User: The surface this minibinder covers on its target, a Streptococcus GNAT-family acetyltransferase, spans exposed strands, their loops and a neighbouring helix.

Target: MTRNSIRNWVASYTNPNYYKWAICLKEDPEHVIGDISIVEMNESDSSCEIGYILGKNYWGRGMMTEALKAVLDFCFTQVGFQKARARYASLNPASGRVMEKAGMSYLKTITNGVERKDYVADLIYYQISREDR

Starting binder: ELDPDLEEFQIDNVLDDFGLRLRRAEIRARERVGDNTYVILEVETRDGRRFEVRLRFRAEISTPDLVLARVQNVEIRELPN

Folding the sequences together gives this model.
Amino acid sequence: MTRNSIRNWVASYTNPNYYKWAICLKEDPEHVIGDISIVEMNESDSSCEIGYILGKNYWGRGMMTEALKAVLDFCFTQVGFQKARARYASLNPASGRVMEKAGMSYLKTITNGVERKDYVADLIYYQISREDR
Amino acid sequence: ELDPDLEEFQIDNVLDDFGLRLRRAEIRARERVGDNTYVILEVETRDGRRFEVRLRFRAEISTPDLVLARVQNVEIRELPN
């Protein structure tokens, strides 16, 4: 008891600008199938970058496009960003199709933007402006 | 039933944002209270300290097939070794 009280460290964090969502099936809301988040915010031009991942069993069903569209709408209408970016490694071209279907357009490629111990890949960026909606 | 790899990946990323470098984590409970879902974990950090962590997710965005639940709160309490 006394030892536990001495080591009883407690923290509580609430951040209204922490934008990380679990993607869940509506029919089974405790079943997490992916993650989508705002991974970067730039105040100077009111832009954000969105990152996401979806379990492979849910690919090819339009679900990632559905989630991305909803987060983009949230970014523009609830948070007030003017631009949103997303990126993928060149090894995962299906992500580009998701971004295109969500209304995003190609922005740029950073050659060798992903460097890992075993491989190097390009980073491909897509963007959408609030005005383009 | 949850996909353990994806939920663990998300939890690890959330806790890393709050300075907890995990060695292992165990989900001890899930509790739903209204629109909020709490996930209670026991975690051990790489330096051997143990914590109870309570994550609160709130259902915030609804689409035809999906619910997106946003991390609202992280409560961390250190446990005795």

How do they meet?

Advisor: The binder's fourth strand pairs with the target's backbone, while its helix and third strand cover aromatic side chains on either side. All structures and binding effects here are computed, not measured, and may be mistaken.

User: Would the binder substitutions I61→M and A69→E disrupt binding?

Advisor: No, predicted binding looks undisturbed. On the third strand, M61 keeps target W21 and F74 and adds A70. On the fourth, E69 keeps its backbone bond and reaches target C24. Only improvements carry forward, so the start remains the parent, our best design so far.

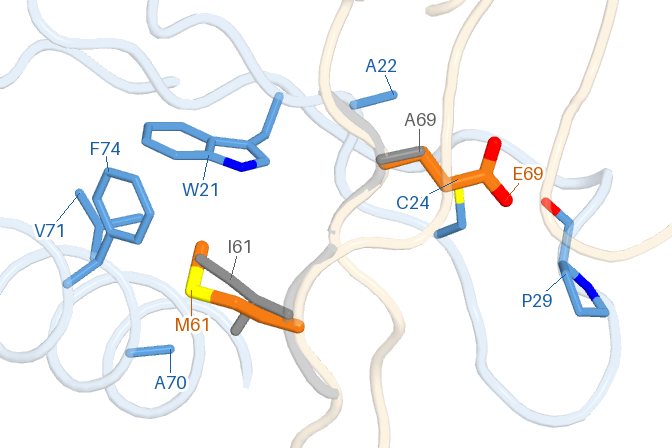
I61→M and A69→E near target W21, C24 and F74, with old side chains gray, new ones orange and target residues blue. Each close-up shows one of several predicted models, with close polar atoms joined by dashes; the description keeps to bonds found in a majority of the models.

User: True or false: the F18→I, I61→W design binds less tightly than the parent.

Advisor: True, far less tightly in the prediction. Helix position 18 trades target Y18 for W9, and W61 adds target A70 and V71. Binder Q10 loses its bond to target W21, so the reshaped side chains may unsettle the fit.

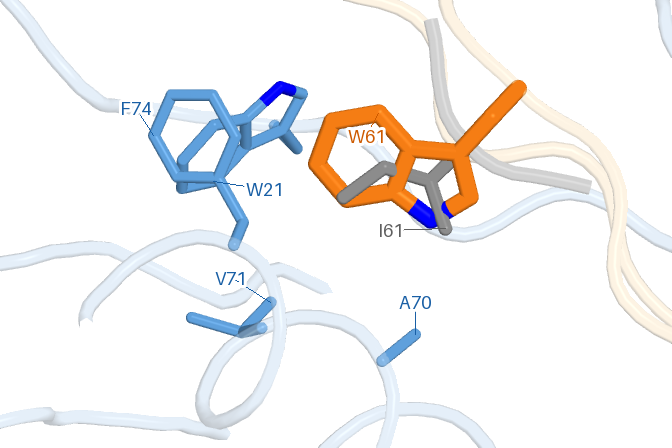
I61→W beside target W21, A70, V71 and F74.

User: Does L66→R with N73→D reduce affinity?

Advisor: Yes, predicted affinity falls sharply, and no reliable pose emerges. Binder L66 sits against target I23, M63 and A67, a greasy patch that probably resists charge. Binder N73's hydrogen bonds to target S12, Y13 and T14 may also suffer.

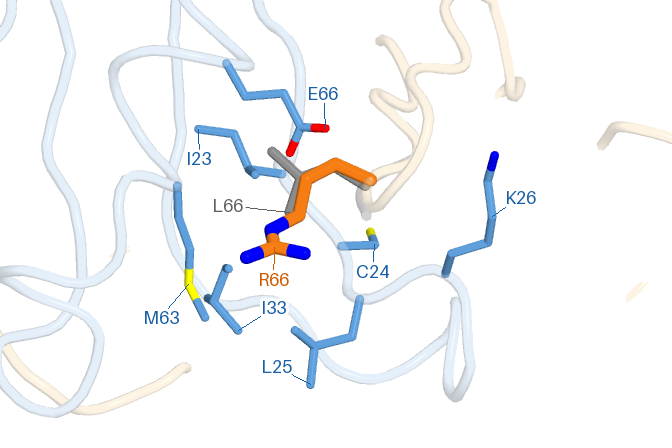
L66→R among target I23, M63 and E66.

User: Is F18→V with E78→D likely to harm binding?

Advisor: Yes, harm is predicted. The smaller V18 loses target Y13 and Y18. At the fourth strand's end, D78 exchanges backbone pairing with target W9 for a salt bridge to target R3, apparently a poor trade, and the pose shifts.

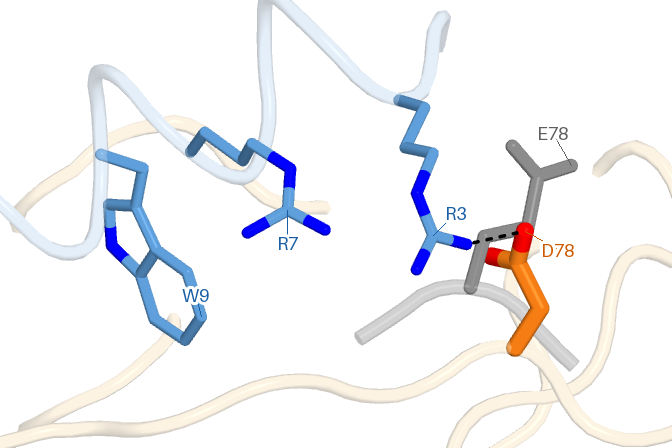
E78→D near target R3, R7 and W9.

User: Is binding lost with D3→L and A69→F?

Advisor: No, a large gain is predicted, making this the new parent. In the opening loop, L3 grazes target V32 and I33, where aspartate has no steady contact. F69 keeps its backbone bond to target A22 and lays its ring on target C24 and P29, plausibly burying nonpolar surface. The pose shifts, and binder P4 and L6 gain backbone bonds to target V32 and E30. Neither substitution can be credited alone.

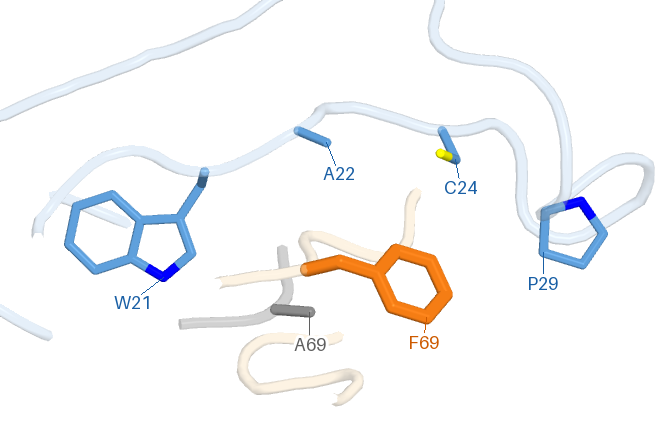
A69→F beside target A22, C24 and P29.

User: Would F9→A with N73→R disrupt binding?

Advisor: Yes, modelled binding is badly disrupted. Helix residue F9 covers target K20, A22, V32 and D35, whereas alanine only brushes V32, probably leaving a gap. R73, like the parent's asparagine, makes only glancing contact.

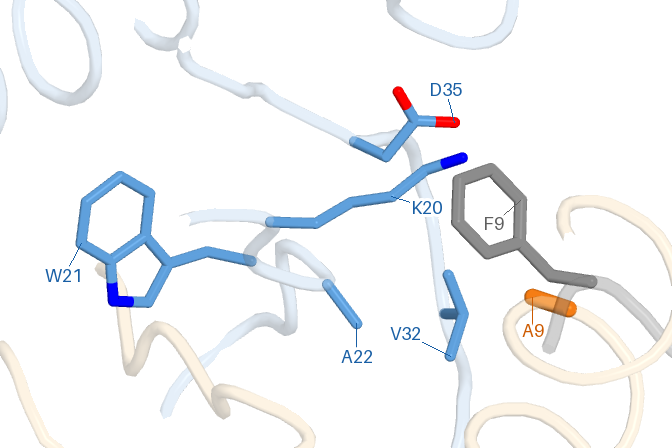
F9→A near target K20, A22, V32 and D35.

User: True or false: L6→I with L66→I loosens binding.

Advisor: True, predicted binding is far weaker. I6 loses the backbone bond to target E30, and I66 trades target L25 for C24. Both stay hydrophobic, so branching nearer the backbone may be the problem.

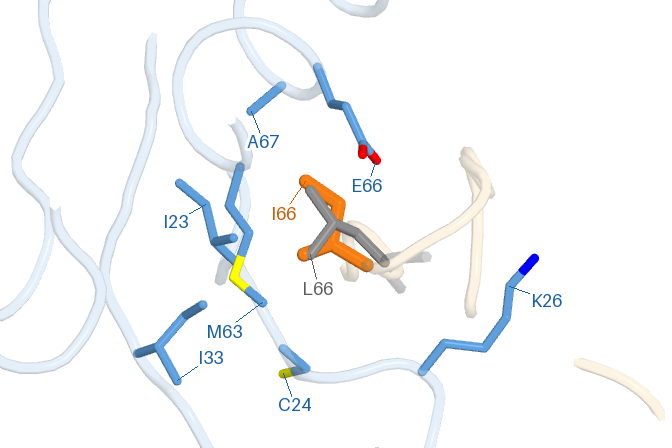
L66→I among target I23, C24, M63 and A67.

User: Does P64→Q with V71→K reduce affinity?

Advisor: Yes, a steep drop is expected. Loop residue Q64 gains a backbone bond to target E66, and K71 goes from skimming target Y18 to contacting K20, W21 and A22 there. However, the pose shifts and binder P4 and L6 lose their backbone bonds, which may outweigh those gains.

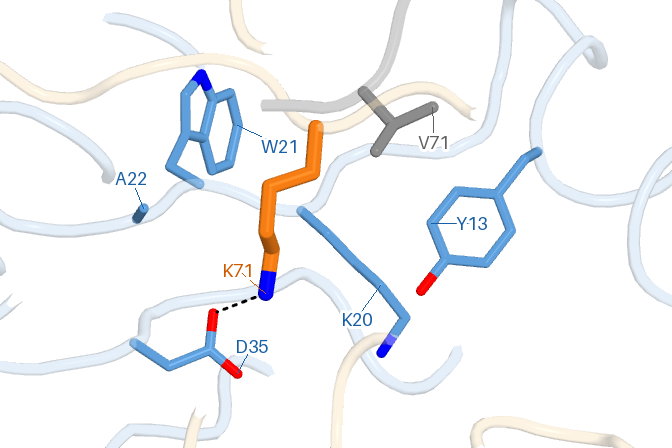
V71→K beside target K20, W21 and A22.

User: Is L3→H with D5→E likely to be harmful?

Advisor: Yes, it is predicted to be very harmful. H3 hydrogen-bonds to target H31 in place of leucine's light contacts, while E5 remains peripheral. The binder shifts and loses the P4 and L6 bonds, suggesting that this loop's placement matters.

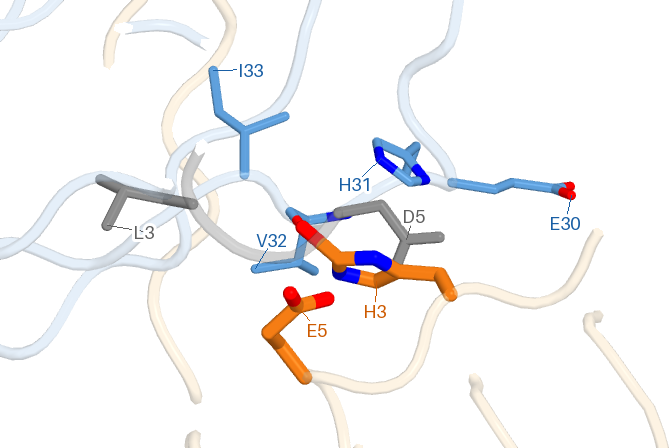
L3→H and D5→E near target E30, H31 and V32, with the old binder overlaid on the new pose.

User: Is binding lost with E60→D and N73→G?

Advisor: Yes, computed binding declines. The shorter D60 keeps its hydrogen bond to target W21 but no longer reaches target F74, while G73 still skims target Y13. The pose also moves, dropping the binder's P4 and L6 bonds.

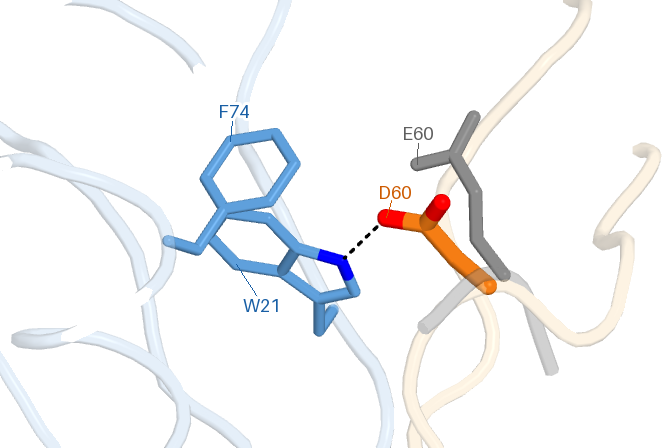
E60→D near target W21 and F74, with the old binder overlaid on the new pose.

User: Would L3→D with N13→Q disrupt binding?

Advisor: Yes, severely, according to the prediction. The restored D3 finds no steady partner, and helix residue Q13 loses asparagine's hydrogen bond to target K20. The binder shifts, again without its P4 and L6 bonds.

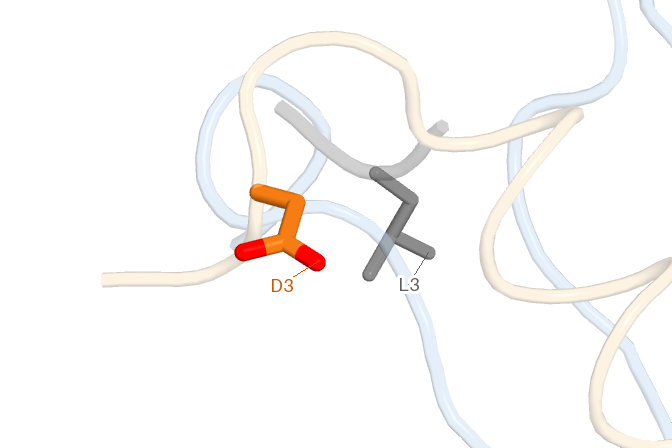
L3→D with the old binder overlaid on the new pose and no target residue close enough to draw.

User: True or false: the N13→T, R70→S design binds less tightly than the parent.

Advisor: True, modelled binding is much weaker. Binder R70 bonds to the backbone of target Y18 and lies along target Y19, K20 and W21; serine reaches only W21. T13 loses the hydrogen bond to target K20. Both replacements may be too short.

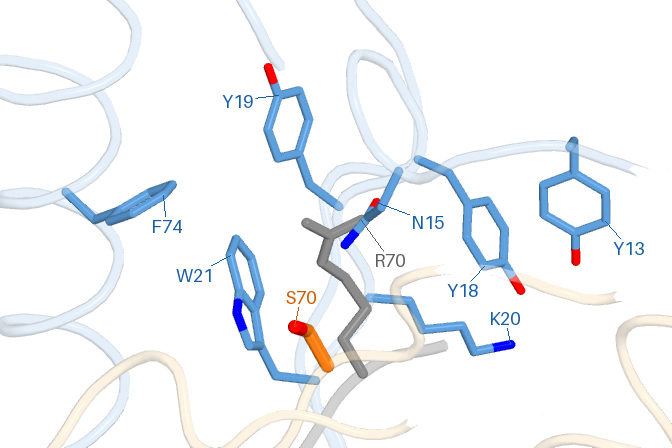
R70→S beside target Y18, Y19, K20 and W21.

User: Does R54→K with R70→E reduce affinity?

Advisor: Yes, predicted affinity drops greatly. Binder position 54 has no steady contact either way. E70 cannot donate arginine's hydrogen bond and hardly reaches target Y19, K20 and W21, making it the likelier cause.

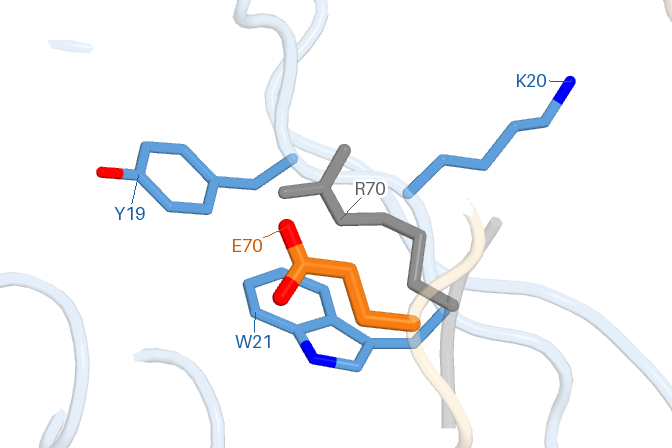
R70→E near target Y19, K20 and W21, with the old binder overlaid on the new pose.

User: Is T63→K with L68→V likely to harm binding?

Advisor: Yes, a large loss is expected. In the loop before the fourth strand, K63 forfeits threonine's hydrogen bond to target E66 and meets target A70 instead. The shorter V68 keeps target W21 but loses I23, probably underfilling that hydrophobic patch.

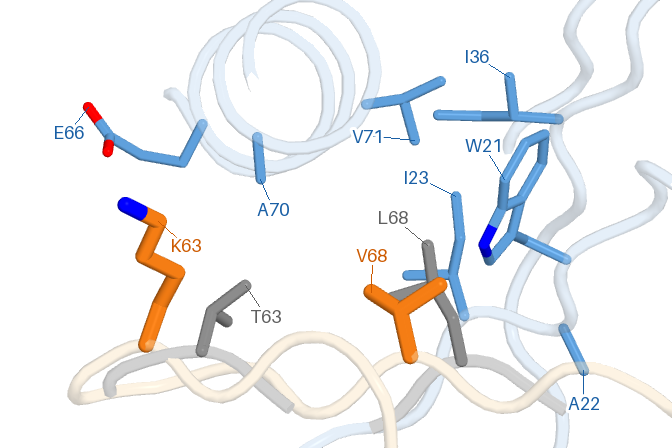
L68→V and T63→K near target W21, I23, E66 and A70.

User: Is binding lost with R32→L and R70→I?

Advisor: Yes, predicted binding falls steeply. On the first strand, L32 gives up a salt bridge to target E30. I70 still covers target Y19, K20 and W21 but lacks the bond to target Y18, suggesting that nonpolar contact cannot replace one or both polar links.

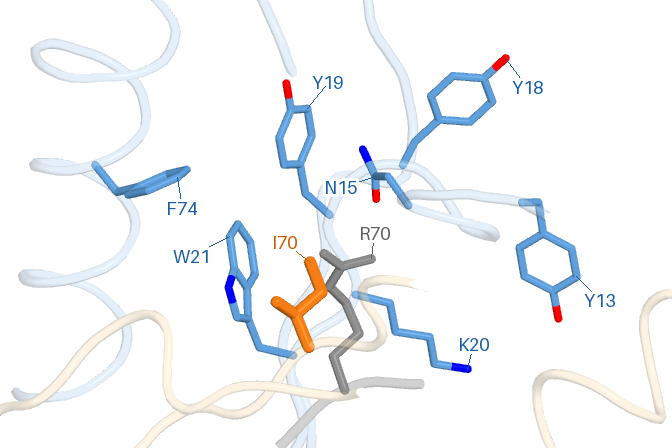
R70→I beside target Y18, Y19, K20 and W21.

User: Would P64→K with D65→K disrupt binding?

Advisor: No, modelled binding is about equal, and the parent stays. K64 gains a backbone bond to target E66. K65 removes a like-charge pairing with that glutamate and keeps the backbone bond to target K26. These contacts don't explain the lack of gain.

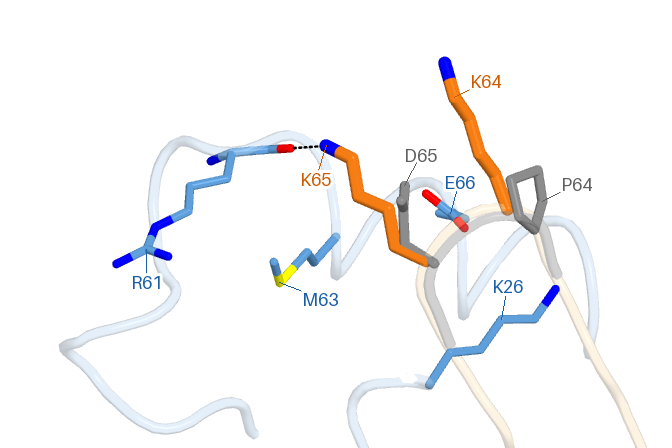
P64→K and D65→K near target K26, R61, M63 and E66.

User: True or false: L6→D with F9→A weakens binding.

Advisor: True, by a wide predicted margin. Both helix positions leave target V32 as the pose shifts: D6 moves to target K20, and A9 has no steady contact. Losing two hydrophobic side chains probably unseats the helix.

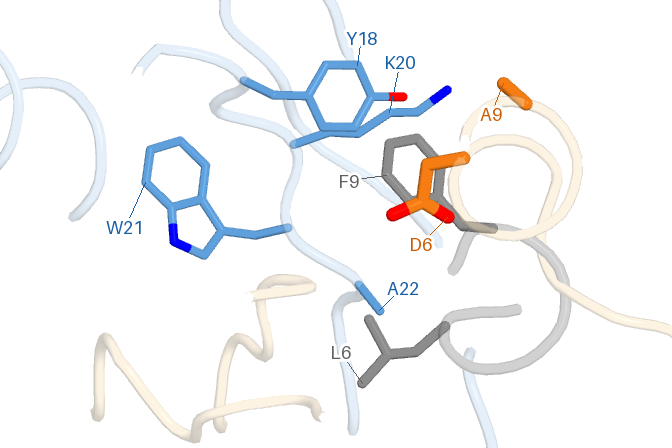
L6→D and F9→A near target K20 and A22, with the old binder overlaid on the new pose.

User: Does P4→I with V67→G reduce affinity?

Advisor: Yes, computed affinity is far lower. I4 touches target E30 but loses the backbone bond to target V32. G67 still pairs with target C24 but has no side chain to rest on target K26. Both may also add flexibility.

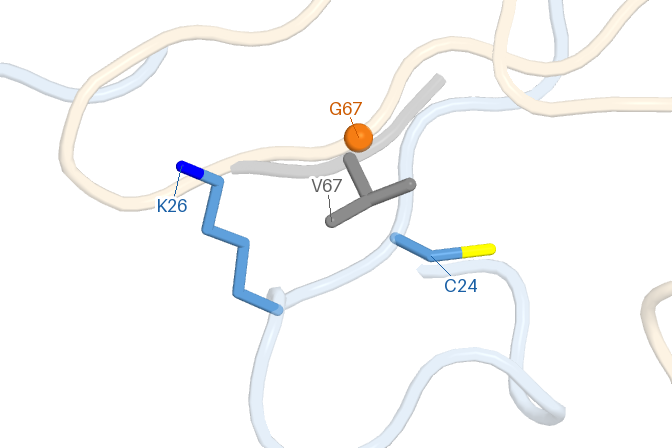
V67→G beside target C24 and K26.

User: Is D5→S with V74→A likely to be harmful?

Advisor: No, it is predicted to help, and it becomes the parent. S5, like aspartate, only brushes the target. A74 turns valine's glancing contacts into close contact and a backbone bond with target Y13, perhaps because a smaller side chain lets the strand approach. Binder V14 and D17 also settle against that tyrosine, though neither substitution is tested alone.

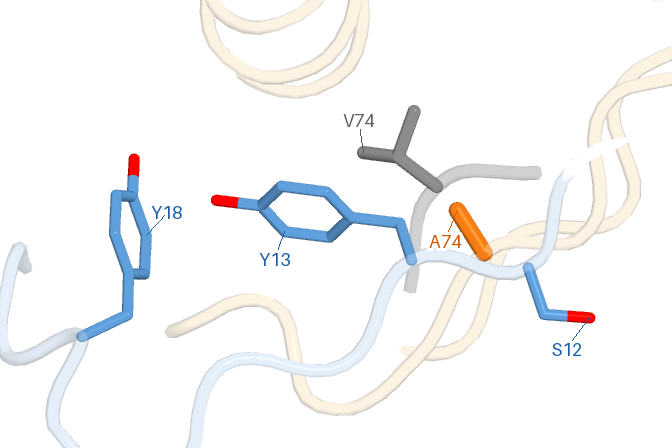
V74→A near target S12, Y13 and Y18.

User: Which design is best overall?

Advisor: The one carrying D3→L, D5→S, A69→F and V74→A, with a confidently modelled interface and far better predicted binding than the start.

Final binder: ELLPSLEEFQIDNVLDDFGLRLRRAEIRARERVGDNTYVILEVETRDGRRFEVRLRFRAEISTPDLVLFRVQNAEIRELPN

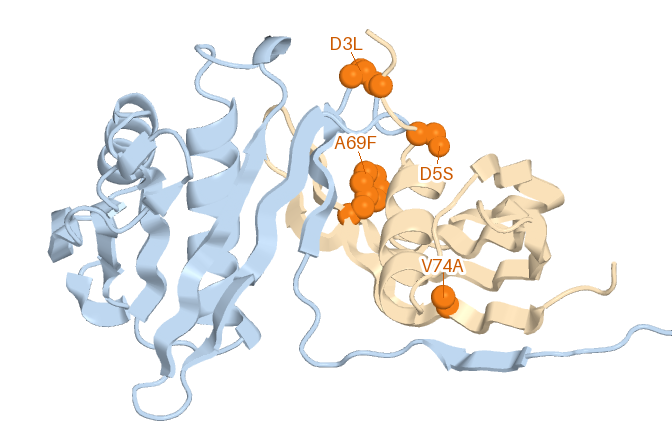
The final complex, with the target pale blue, the binder pale orange and side chains that differ from the start as orange spheres.

User: What does this target want from a binder?

Advisor: The predictions favor a strand that pairs with the target's backbone around W9 to Y13 and A22 to K26. On the binder, they favor leucines at 66 and 68 for the hydrophobic patch, valine at 67, an aromatic ring at 69, arginine at 70 for reach and hydrogen bonding, and a small residue at 74.

Near the binder's N-terminus, they favor hydrophobic L3, L6 and F9, with P4 and L6 bonded to the backbone of target V32 and E30. Binder positions 64 and 65 tolerate lysine.

Because substitutions come in pairs, each preference is an inference. The predictions argue against charging or shrinking the hydrophobic anchors, replacing binder R70, or gaining local contacts at the cost of backbone pairing.